The target is a pentapeptide repeat-containing protein from Limosilactobacillus oris.

Target sequence: MVKTYEDQEFNQVTQGATELSDLKFVDCQFNNCRFEDLTLTNVQLQECSFRHCTIANVTTTFSAGRNLQFEQCNLIGISWGELVIDKYSLVIDRLTNSLLKYNNFIGMELPNFSFTTNEILNSNFEDCNLQKAQFNGCELADTQFISDDLRRADFTADIKIK

Starting nanobody, numbered sequentially along the chain: QVQLVESGGGSVQAGGSLRLSCAASGSSYEDLAMAWFRQAPGKGREGVAVIGKRKFYADAVKGRFTISQDNAKNTLYLQMNSLKPEDTAMYYCAAMYLYSDDDDDDNYDWITYWGQGTQVTVSS

Predicted structure:
């Protein structure tokens, strides 16, 4: 049985070093939360937003996500391709003002996606459609792009914040 | 509306092999993914393998288990080799389908169906 949370707001939740299973979150907001060292088994995230959250070392292999929004988050060690389940929606709808470190984007459709305003460090984009993706003004230290479609993507490093 | 029926479970000695099958019938919804989960006595349900756009395995079964589908995608398989006592569990087939209400094309949901399970017991 899957427990469903709809239209809920979660503030200052700290959860770590455990397994969460059989959960569905729809239209939920997570503010100032810390999720570390979690294994998610049969967890579905749909139309959820995360603000001021730290999400680190969360295993998502048997879980799924779509239309997620992240603002001012620390995202560490995330394998985004594992959350992709259907062809009609993106896992990430918006990503702004966030730090990404040790993230993997593998096999994802991200045409026209804006990565501006973010720092993406020590991360990997592999086999992605990144046509017209916006990386201008984004710090990309030690981030690799392998076998990606980068036609018309913008990588100018001189974009000023403001 | 979708029915999933598992078969192929049973008792084997450690080191043996079993092949689980899951027959799917019912709706013409667009299928997204099929997976095997398992639950050992006194433990939570855990993922074993998933197939769809992606194919992934739990670390505990990598190199020993293989997930596959037949050409018509009506039957899901789990080939389990080099079985260990730790693999003893009820094995469940799961299928996730995309559902859209005809009244609202932007209102998509994921519907997951589960089988009743098939028992696998591995003795030392």
């Amino acid at each position: 049985m899957v427990k469903t949370y709809e239209d809920q707001e979660f503030n200052q939740v700290t959860q770590g070093a455990t397994e969460l299973s059989d959960l569905k979150f729809v239209d939920c907001q997570f503010n100032n939360c810390r999720f570390e060292d979690l294994t998610l088994t049969n967890v579905q995230l749909q139309e959820c937003s995360f603000r001021h959250c730290t999400i680190a070392n969360v295993t998502t292999t048997f879980s799924a996500g779509r239309n997620l929004q992240f603002e001012q988050c620390n995202l560490i060690g995330i394998s985004w391709g594992e959350l992709v389940i259907d062809k009609y929606s993106l896992v990430i709808d918006r990503l702004t003002n966030s730090l990404l470190k040790y993230n993997n984007f593998i096999g994802m459709e991200l045409p026209n996606f804006s990565f501006t305003t973010n720092e993406i460090l020590n991360s990997n984009f592999e086999d992605c459609n990144l046509q017209k993706a916006q990386f201008n003004g984004c710090e990309l230290a030690d981030t690799q792009f392998i076998s990606d479609d980068l036609r018309r993507a913008d990588f100018t490093a001189d974009i000023k914040i403001k | 509306q979708v029915q999933l029926v598992e078969s192929g479970g049973g008792s084997v000695q450690a080191g043996g092999s079993l092949r689980l099958s899951c027959a799917a019938s019912g709706s013409s919804y667009e299928d997204l993914a099929m997976a095997w989960f398992r639950q050992a006595p006194g433990k939570g349900r855990e993922g074993v393998a998933v197939i769809g756009k992606r194919k992934f395995y739990a670390d505990a079964v990598k190199g020993r288990f293989t997930i596959s589908q037949d050409n018509a995608k009506n039957t899901l398989y789990l080939q389990m080799n080099s079985l260990k006592p730790e693999d003893t569990a009820m094995y469940y087939c799961a299928a996730m389908y995309l559902y859209s209400d005809d009244d609202d094309d932007d209102n998509y949901d994921w519907i997951t169906y589960w089988g009743q399970g098939t028992q696998v017991t591995v003795s030392s």

All structures and binding effects described here are predicted by computer, not measured in a laboratory.

## Candidate 1: positions 50 and 112

Mutating the nanobody's valine 50 to methionine in CDR2 and threonine 112 to asparagine in CDR3 makes the modelled interaction much weaker. In the starting design, Val50 rests against target Phe62, and Thr112 hydrogen-bonds to target Gln44. The candidate cannot be placed reliably on the target, and neither mutation can be singled out. The starting design remains the running best.

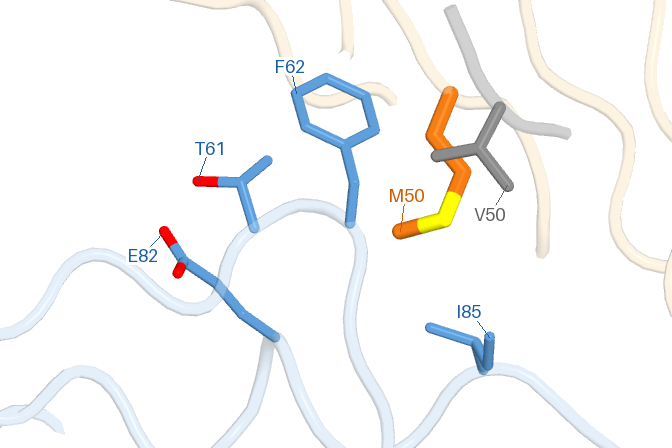
Valine 50 to methionine near target Thr61 and Phe62, with the old side chain gray, the new one orange and target residues blue. The close-ups each come from a single predicted structure, whose polar contacts are dashed; a bond that most other predictions lack is treated as absent in the text.

## Candidate 2: positions 50 and 56

Two CDR2 mutations, valine 50 to isoleucine and phenylalanine 56 to tyrosine, give a better predicted binder. Ile50 still meets target Phe62, while Tyr56 keeps the contacts with target Thr61 and Glu82 and adds Gly81. Slightly larger side chains of similar chemistry may fill this surface better, though either could be responsible. Both are carried forward.

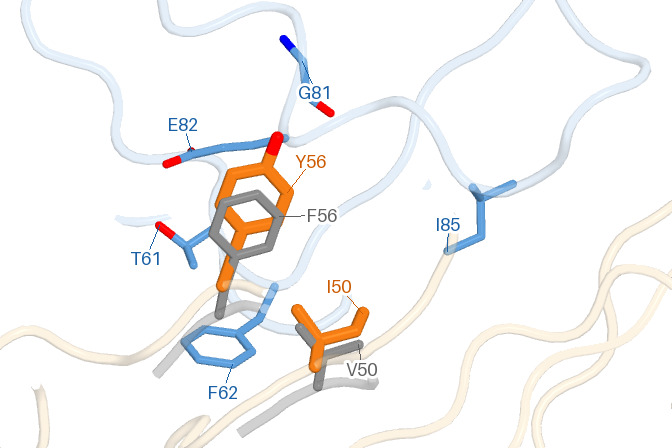
Phenylalanine 56 to tyrosine and valine 50 to isoleucine, with target Thr61, Phe62, Gly81 and Glu82.

## Candidate 3: position 110

Changing tryptophan 110 to threonine in CDR3 greatly weakens the modelled interaction. Trp110 lies across target Gln44, Gln46, Ala64, Gly65, Arg66 and Ile85. Threonine is probably too small to cover that patch, and no dependable binding arrangement emerges. Tryptophan stays.

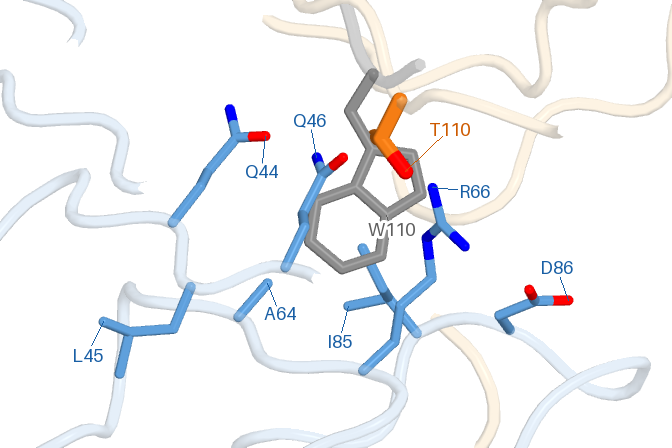
Tryptophan 110 to threonine beside target Gln44, Gln46, Arg66 and Ile85.

## Candidate 4: positions 50, 54, 56 and 98

This candidate combines isoleucine 50 to valine, arginine 54 to aspartate and tyrosine 56 to aspartate in CDR2 with leucine 98 to valine in CDR3. It is a far poorer predicted binder and is dropped. In the running best, Arg54 grazes target Ile106 and Asp127, and Tyr56 lies against target Glu82. Aspartates here might be repelled by the acidic neighbours, but the candidate's placement is uncertain and the mutations' effects cannot be separated.

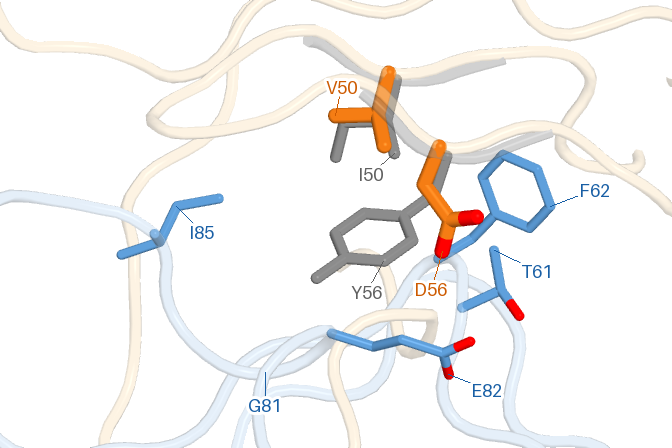
Tyrosine 56 to aspartate and isoleucine 50 to valine, overlaid on the earlier design's pose near target Phe62 and Glu82.

## Candidate 5: position 56

With tyrosine 56 to isoleucine alone, the modelled interaction gets much weaker. There is no trustworthy structure for the candidate, but a branched aliphatic side chain plausibly cannot replace a flat ring against target Thr61, Gly81 and Glu82. The running best keeps tyrosine.

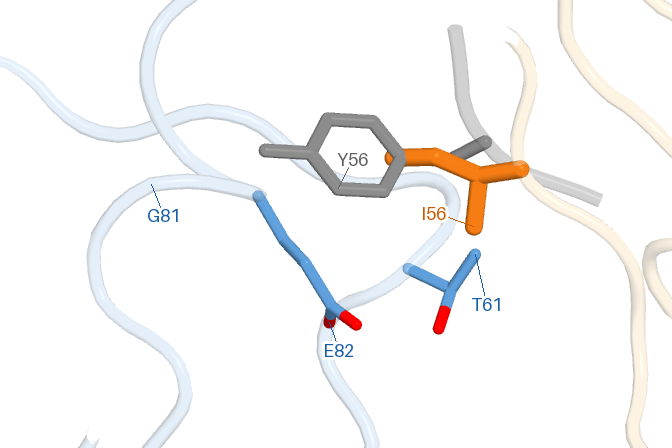
Tyrosine 56 to isoleucine near target Thr61, Gly81 and Glu82.

## Candidate 6: position 110

Mutating tryptophan 110 to leucine produces a much poorer predicted binder. Leu110 still touches target Gln44 and Ile85, and its backbone hydrogen-bonds to target Lys24, but it leaves the rest of the patch uncovered. Its neighbours suffer too: binder Tyr108 loses a backbone hydrogen bond to target Arg66, and binder Asp109 loses a salt bridge to target Lys24. Hydrophobicity alone seems insufficient here, and leucine is rejected.

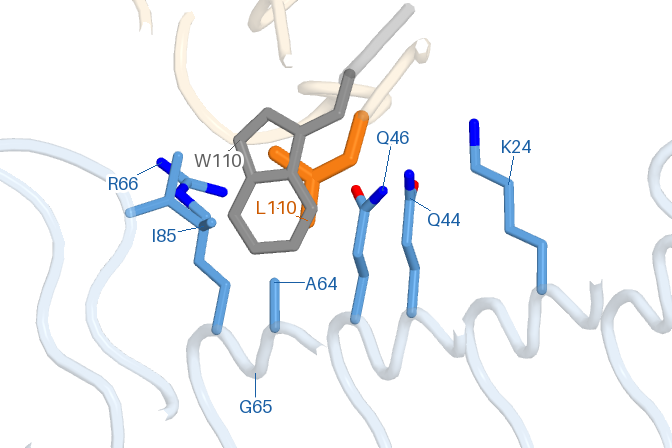
Tryptophan 110 to leucine among target Lys24, Gln44, Arg66 and Ile85.

## Candidate 7: positions 33 and 96

Pairing alanine 33 to tyrosine in CDR1 with methionine 96 to proline in CDR3 weakens the modelled interaction. Both original residues touch target Ile85. Tyr33 keeps that contact and adds target Val84, but Pro96 makes no lasting contact, and the salt bridge from binder Arg45 to target Asp22 disappears. Proline may distort the loop, or tyrosine may crowd the interface. Neither is kept.

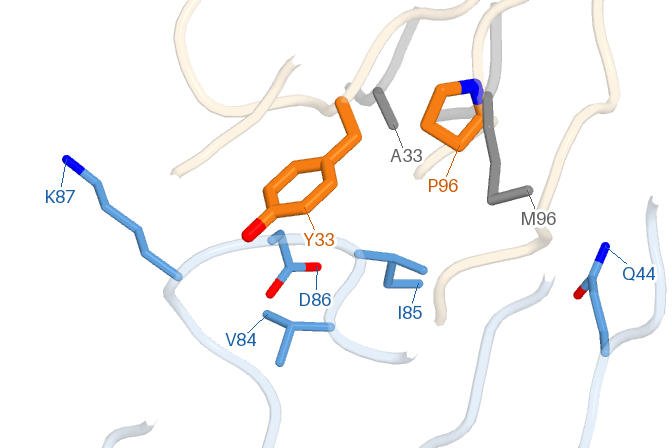
Alanine 33 to tyrosine and methionine 96 to proline, with target Val84 and Ile85.

## Candidate 8: position 98

Changing leucine 98 to serine in CDR3 leaves the modelled interaction about the same. Leu98 only brushes target Asp86 in this design, so there is probably little to lose when serine gives up that contact. Binder Met96 gains a contact with target Gln44 and binder Trp110 a hydrogen bond to target Asp86, without clear benefit. The running best is unchanged.

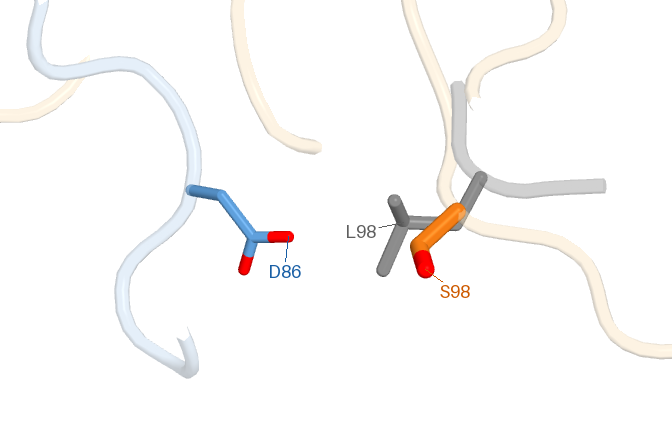
Leucine 98 to serine beside target Asp86.

## Candidate 9: positions 31, 50, 57 and 110

The mutations are aspartate 31 to leucine in CDR1, isoleucine 50 to methionine and tyrosine 57 to glutamine in CDR2, and tryptophan 110 to glutamine in CDR3. The result is a poorer predicted binder, which is set aside. Gln110 hydrogen-bonds to target Asp86 but retains only Ile85 of the patch that tryptophan covers, and Leu31 lacks aspartate's contact with target Tyr88. The nanobody also shifts, bringing its Ala33 and Ala35 onto target Phe62 alongside Met50. That rearrangement may explain why the loss is milder than with threonine or leucine at 110.

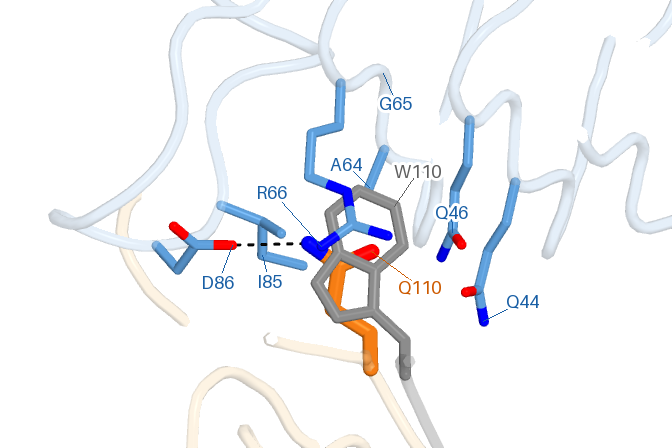
Tryptophan 110 to glutamine near target Gln44, Arg66, Ile85 and Asp86.

## Candidate 10: position 53

With lysine 53 to phenylalanine in CDR2, the modelled interaction gets stronger. Lys53 forms a hydrogen bond to the backbone of target Gly107 and a salt bridge with target Glu109. Phe53 trades both for packing against target Val84 and Lys87. Polar contacts must compete with water, so covering nonpolar surface may be worth more here. This candidate becomes the running best.

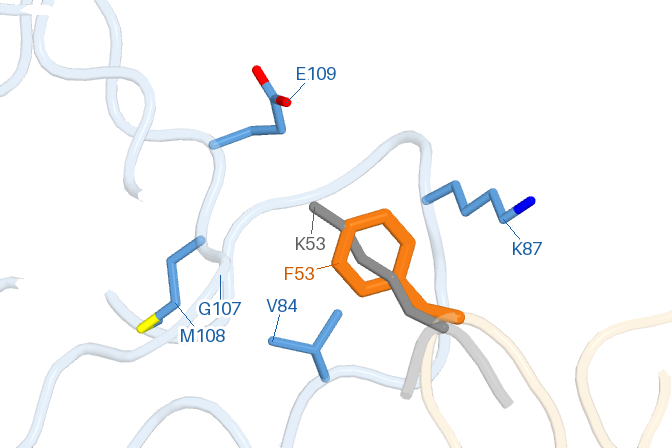
Lysine 53 to phenylalanine, with target Val84, Lys87, Gly107 and Glu109.

## Candidate 11: positions 53 and 110

Reverting phenylalanine 53 to lysine while changing tryptophan 110 to phenylalanine yields a far poorer predicted binder. Lys53 returns to target Gly107, undoing the previous gain. Phe110 covers most of tryptophan's patch but loses target Asp86 and a backbone hydrogen bond to target Lys24, while binder Tyr108 loses its bond to target Arg66. The smaller ring may therefore add to the cost of the reversion. Both mutations are discarded.

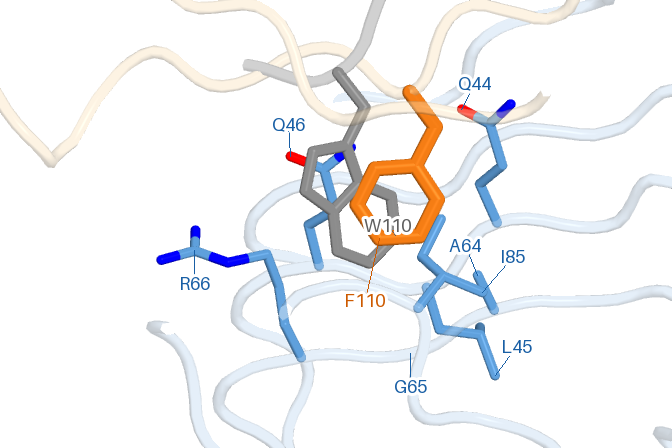
Tryptophan 110 to phenylalanine beside target Gln44, Gln46, Arg66 and Ile85.

## Candidate 12: positions 53 and 99

Phenylalanine 53 to arginine, together with tyrosine 99 to asparagine in CDR3, gives a comparable predicted binder. Arg53 keeps the contact with target Val84 and recovers lysine's bonds to target Gly107 and Glu109. Losses elsewhere, including binder Trp110's contact with target Ile85, may offset this. Neither residue at 99 consistently reaches the target. The running best retains Phe53 and Tyr99.

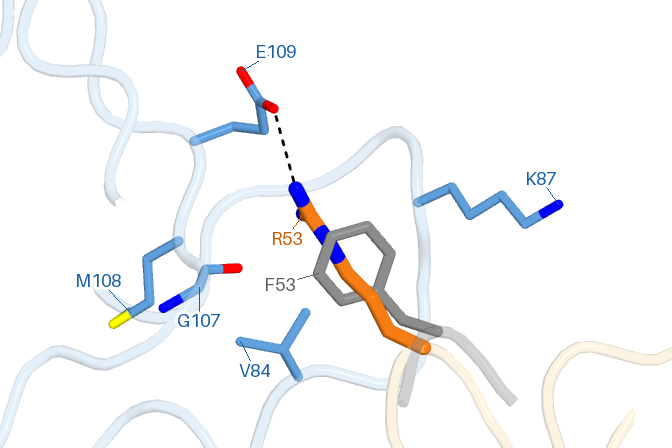
Phenylalanine 53 to arginine near target Val84, Gly107 and Glu109.

## Candidate 13: positions 32 and 50

After leucine 32 to valine in CDR1 and isoleucine 50 to serine in CDR2, the modelled interaction is weaker. Val32 still meets target Asp86 and Ser50 still meets target Phe62, although binder Glu30 leaves target Tyr88. The contacts explain little, but a small polar serine may be a worse partner for an aromatic ring. Neither mutation goes forward.

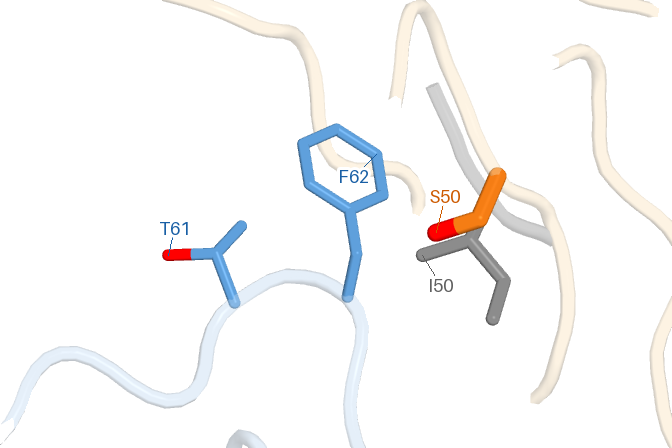
Isoleucine 50 to serine beside target Thr61 and Phe62.

## Candidate 14: positions 28, 31, 52 and 53

Serine 28 to threonine and aspartate 31 to leucine in CDR1 accompany glycine 52 to asparagine and phenylalanine 53 to arginine in CDR2. The combination is a better predicted binder and becomes the running best.

Positions 28 and 31 have no stable target contact before or after. Asn52, unlike glycine, touches target Val84 and hydrogen-bonds to the backbone of target Glu82. Arg53 exchanges phenylalanine's contacts for packing against target Ile85 and hydrogen bonds to the target backbone at Gly81 and Leu83. Both side chains are good hydrogen-bond donors, which would suit the accessible backbone of a loop. Arginine brings no net gain in candidate 12, so it may need Asn52 beside it, though no single mutation can be credited.

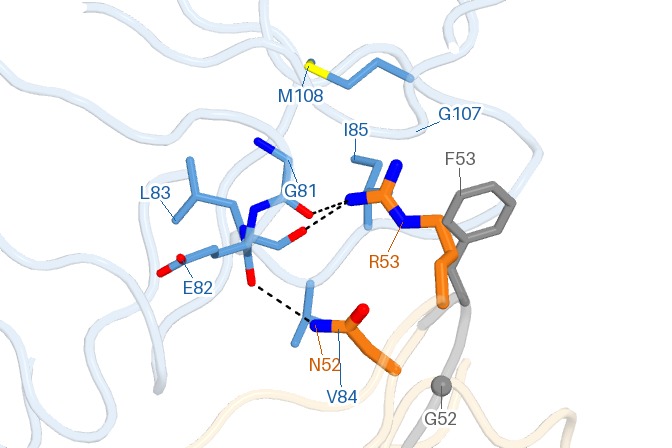
Phenylalanine 53 to arginine and glycine 52 to asparagine along target Gly81 through Ile85.

## Candidate 15: position 56

Mutating tyrosine 56 to tryptophan makes the modelled interaction far weaker. Tyr56 now touches target Thr61 and Glu82 and hydrogen-bonds to the backbone of target Gly81, whereas Trp56 keeps only Thr61. Binder Arg53 also loses its bond to target Leu83. The site appears to suit a single aromatic ring, with the larger indole disturbing its neighbours. Tyrosine is retained.

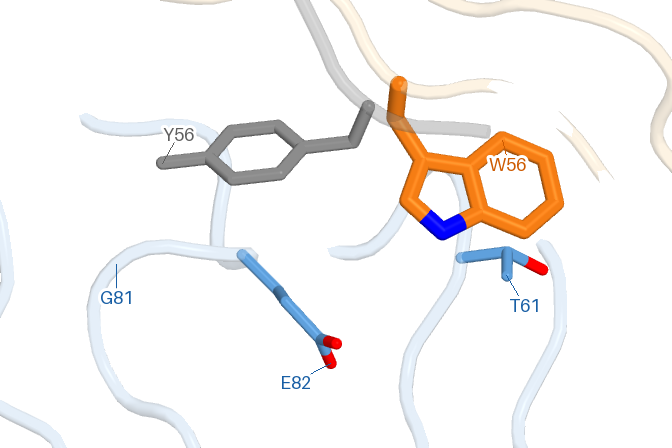
Tyrosine 56 to tryptophan, with target Thr61, Gly81 and Glu82.

## Candidate 16: position 98

Changing leucine 98 to lysine gives a poorer predicted binder. In the running best, Leu98 now sits against target Asp86 and Tyr88. Lysine gains a salt bridge to that aspartate, but both it and binder Tyr108 lose contact with target Tyr88. The new charge pair apparently does not repay the lost packing, so leucine stays.

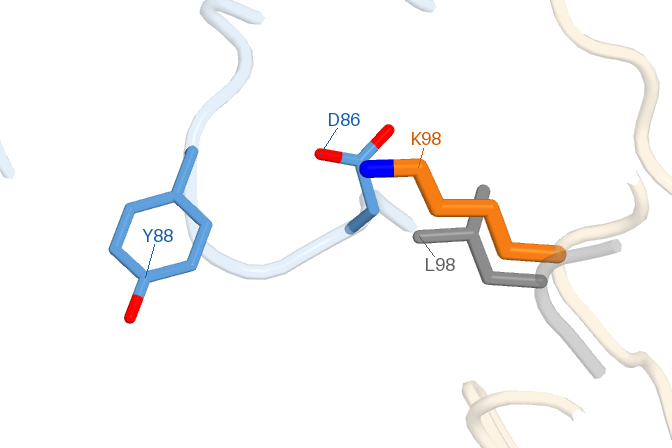
Leucine 98 to lysine near target Asp86 and Tyr88.

## Candidate 17: position 58

With alanine 58 to serine in CDR2, the modelled interaction is essentially unchanged. Serine makes fuller contact with target Phe62, which alanine only skims, but a hydroxyl probably gains little beside that ring. The running best keeps alanine.

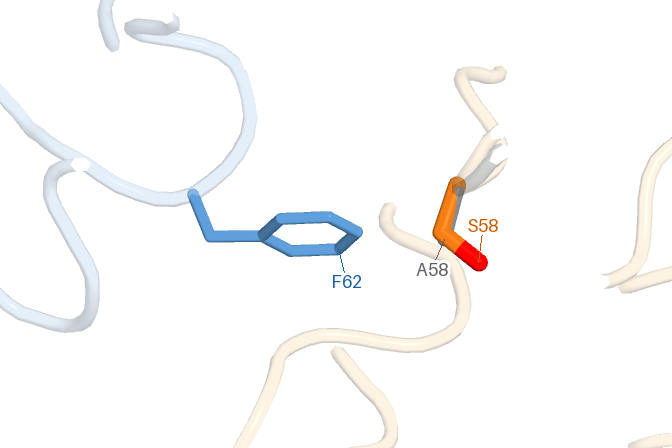
Alanine 58 to serine beside target Phe62.

## Candidate 18: positions 30 and 52

Combining glutamate 30 to isoleucine in CDR1 with asparagine 52 to glycine in CDR2 weakens the modelled interaction. Ile30 touches target Tyr88 but gives up the salt bridge to target Lys87. Gly52 loses target Glu82 and Val84, and binder Arg53 loses its hydrogen bonds to target Gly81 and Leu83. This fits the idea that Asn52 positions Arg53, though the missing salt bridge could also matter. Neither mutation is adopted.

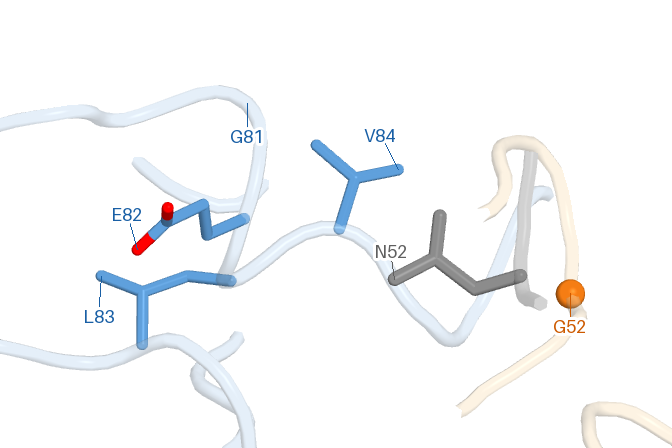
Asparagine 52 to glycine near target Gly81, Glu82, Leu83 and Val84.

## The final design

Candidate 14 is the best overall and a far better predicted binder than the starting nanobody. It carries Ile50 and Tyr56 from candidate 2, plus Thr28, Leu31, Asn52 and Arg53.

Final sequence: QVQLVESGGGSVQAGGSLRLSCAASGSTYELLAMAWFRQAPGKGREGVAIINRRKYYADAVKGRFTISQDNAKNTLYLQMNSLKPEDTAMYYCAAMYLYSDDDDDDNYDWITYWGQGTQVTVSS

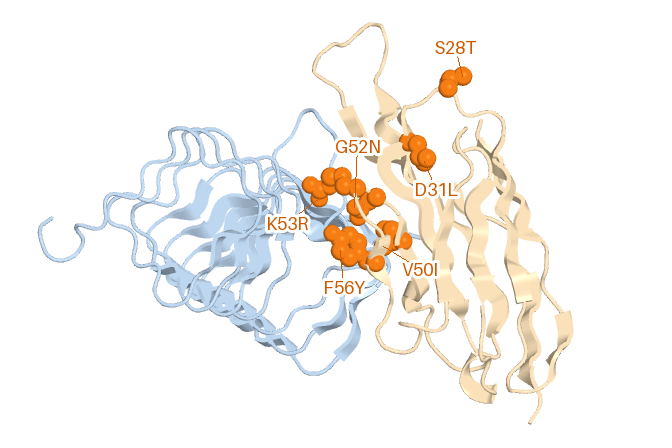
The whole final complex, with the target pale blue, the binder pale orange and side chains that differ from the start as orange spheres.

## What this target wants from a binder

The predictions favor two aromatic anchors on the binder. Trp110 spreads across target Gln44, Gln46, Ala64 through Arg66, and Ile85, and every candidate that replaces it fares worse. Position 56 prefers a single ring, with tyrosine also able to hydrogen-bond to target Gly81.

Around these anchors, the models favor a hydrophobic residue such as Ile50 against target Phe62, and the donor pair Asn52 and Arg53 along the target backbone from Gly81 to Leu83. Binder Leu98 packs against target Tyr88, while framework Phe37 and Trp114 meet target Phe62 and Asn42. Binder Glu30, Arg54 and Asp109 form salt bridges with target Lys87, Asp127 and Lys24, respectively, though none of these is tested alone.

The predictions argue against shrinking residue 110, placing an aliphatic side chain or a larger ring at 56, and trading packing for a charge at 98. Serine at 50, proline at 96 and aspartate at 54 or 56 also look unfavorable, with less certainty because each appears only alongside other mutations.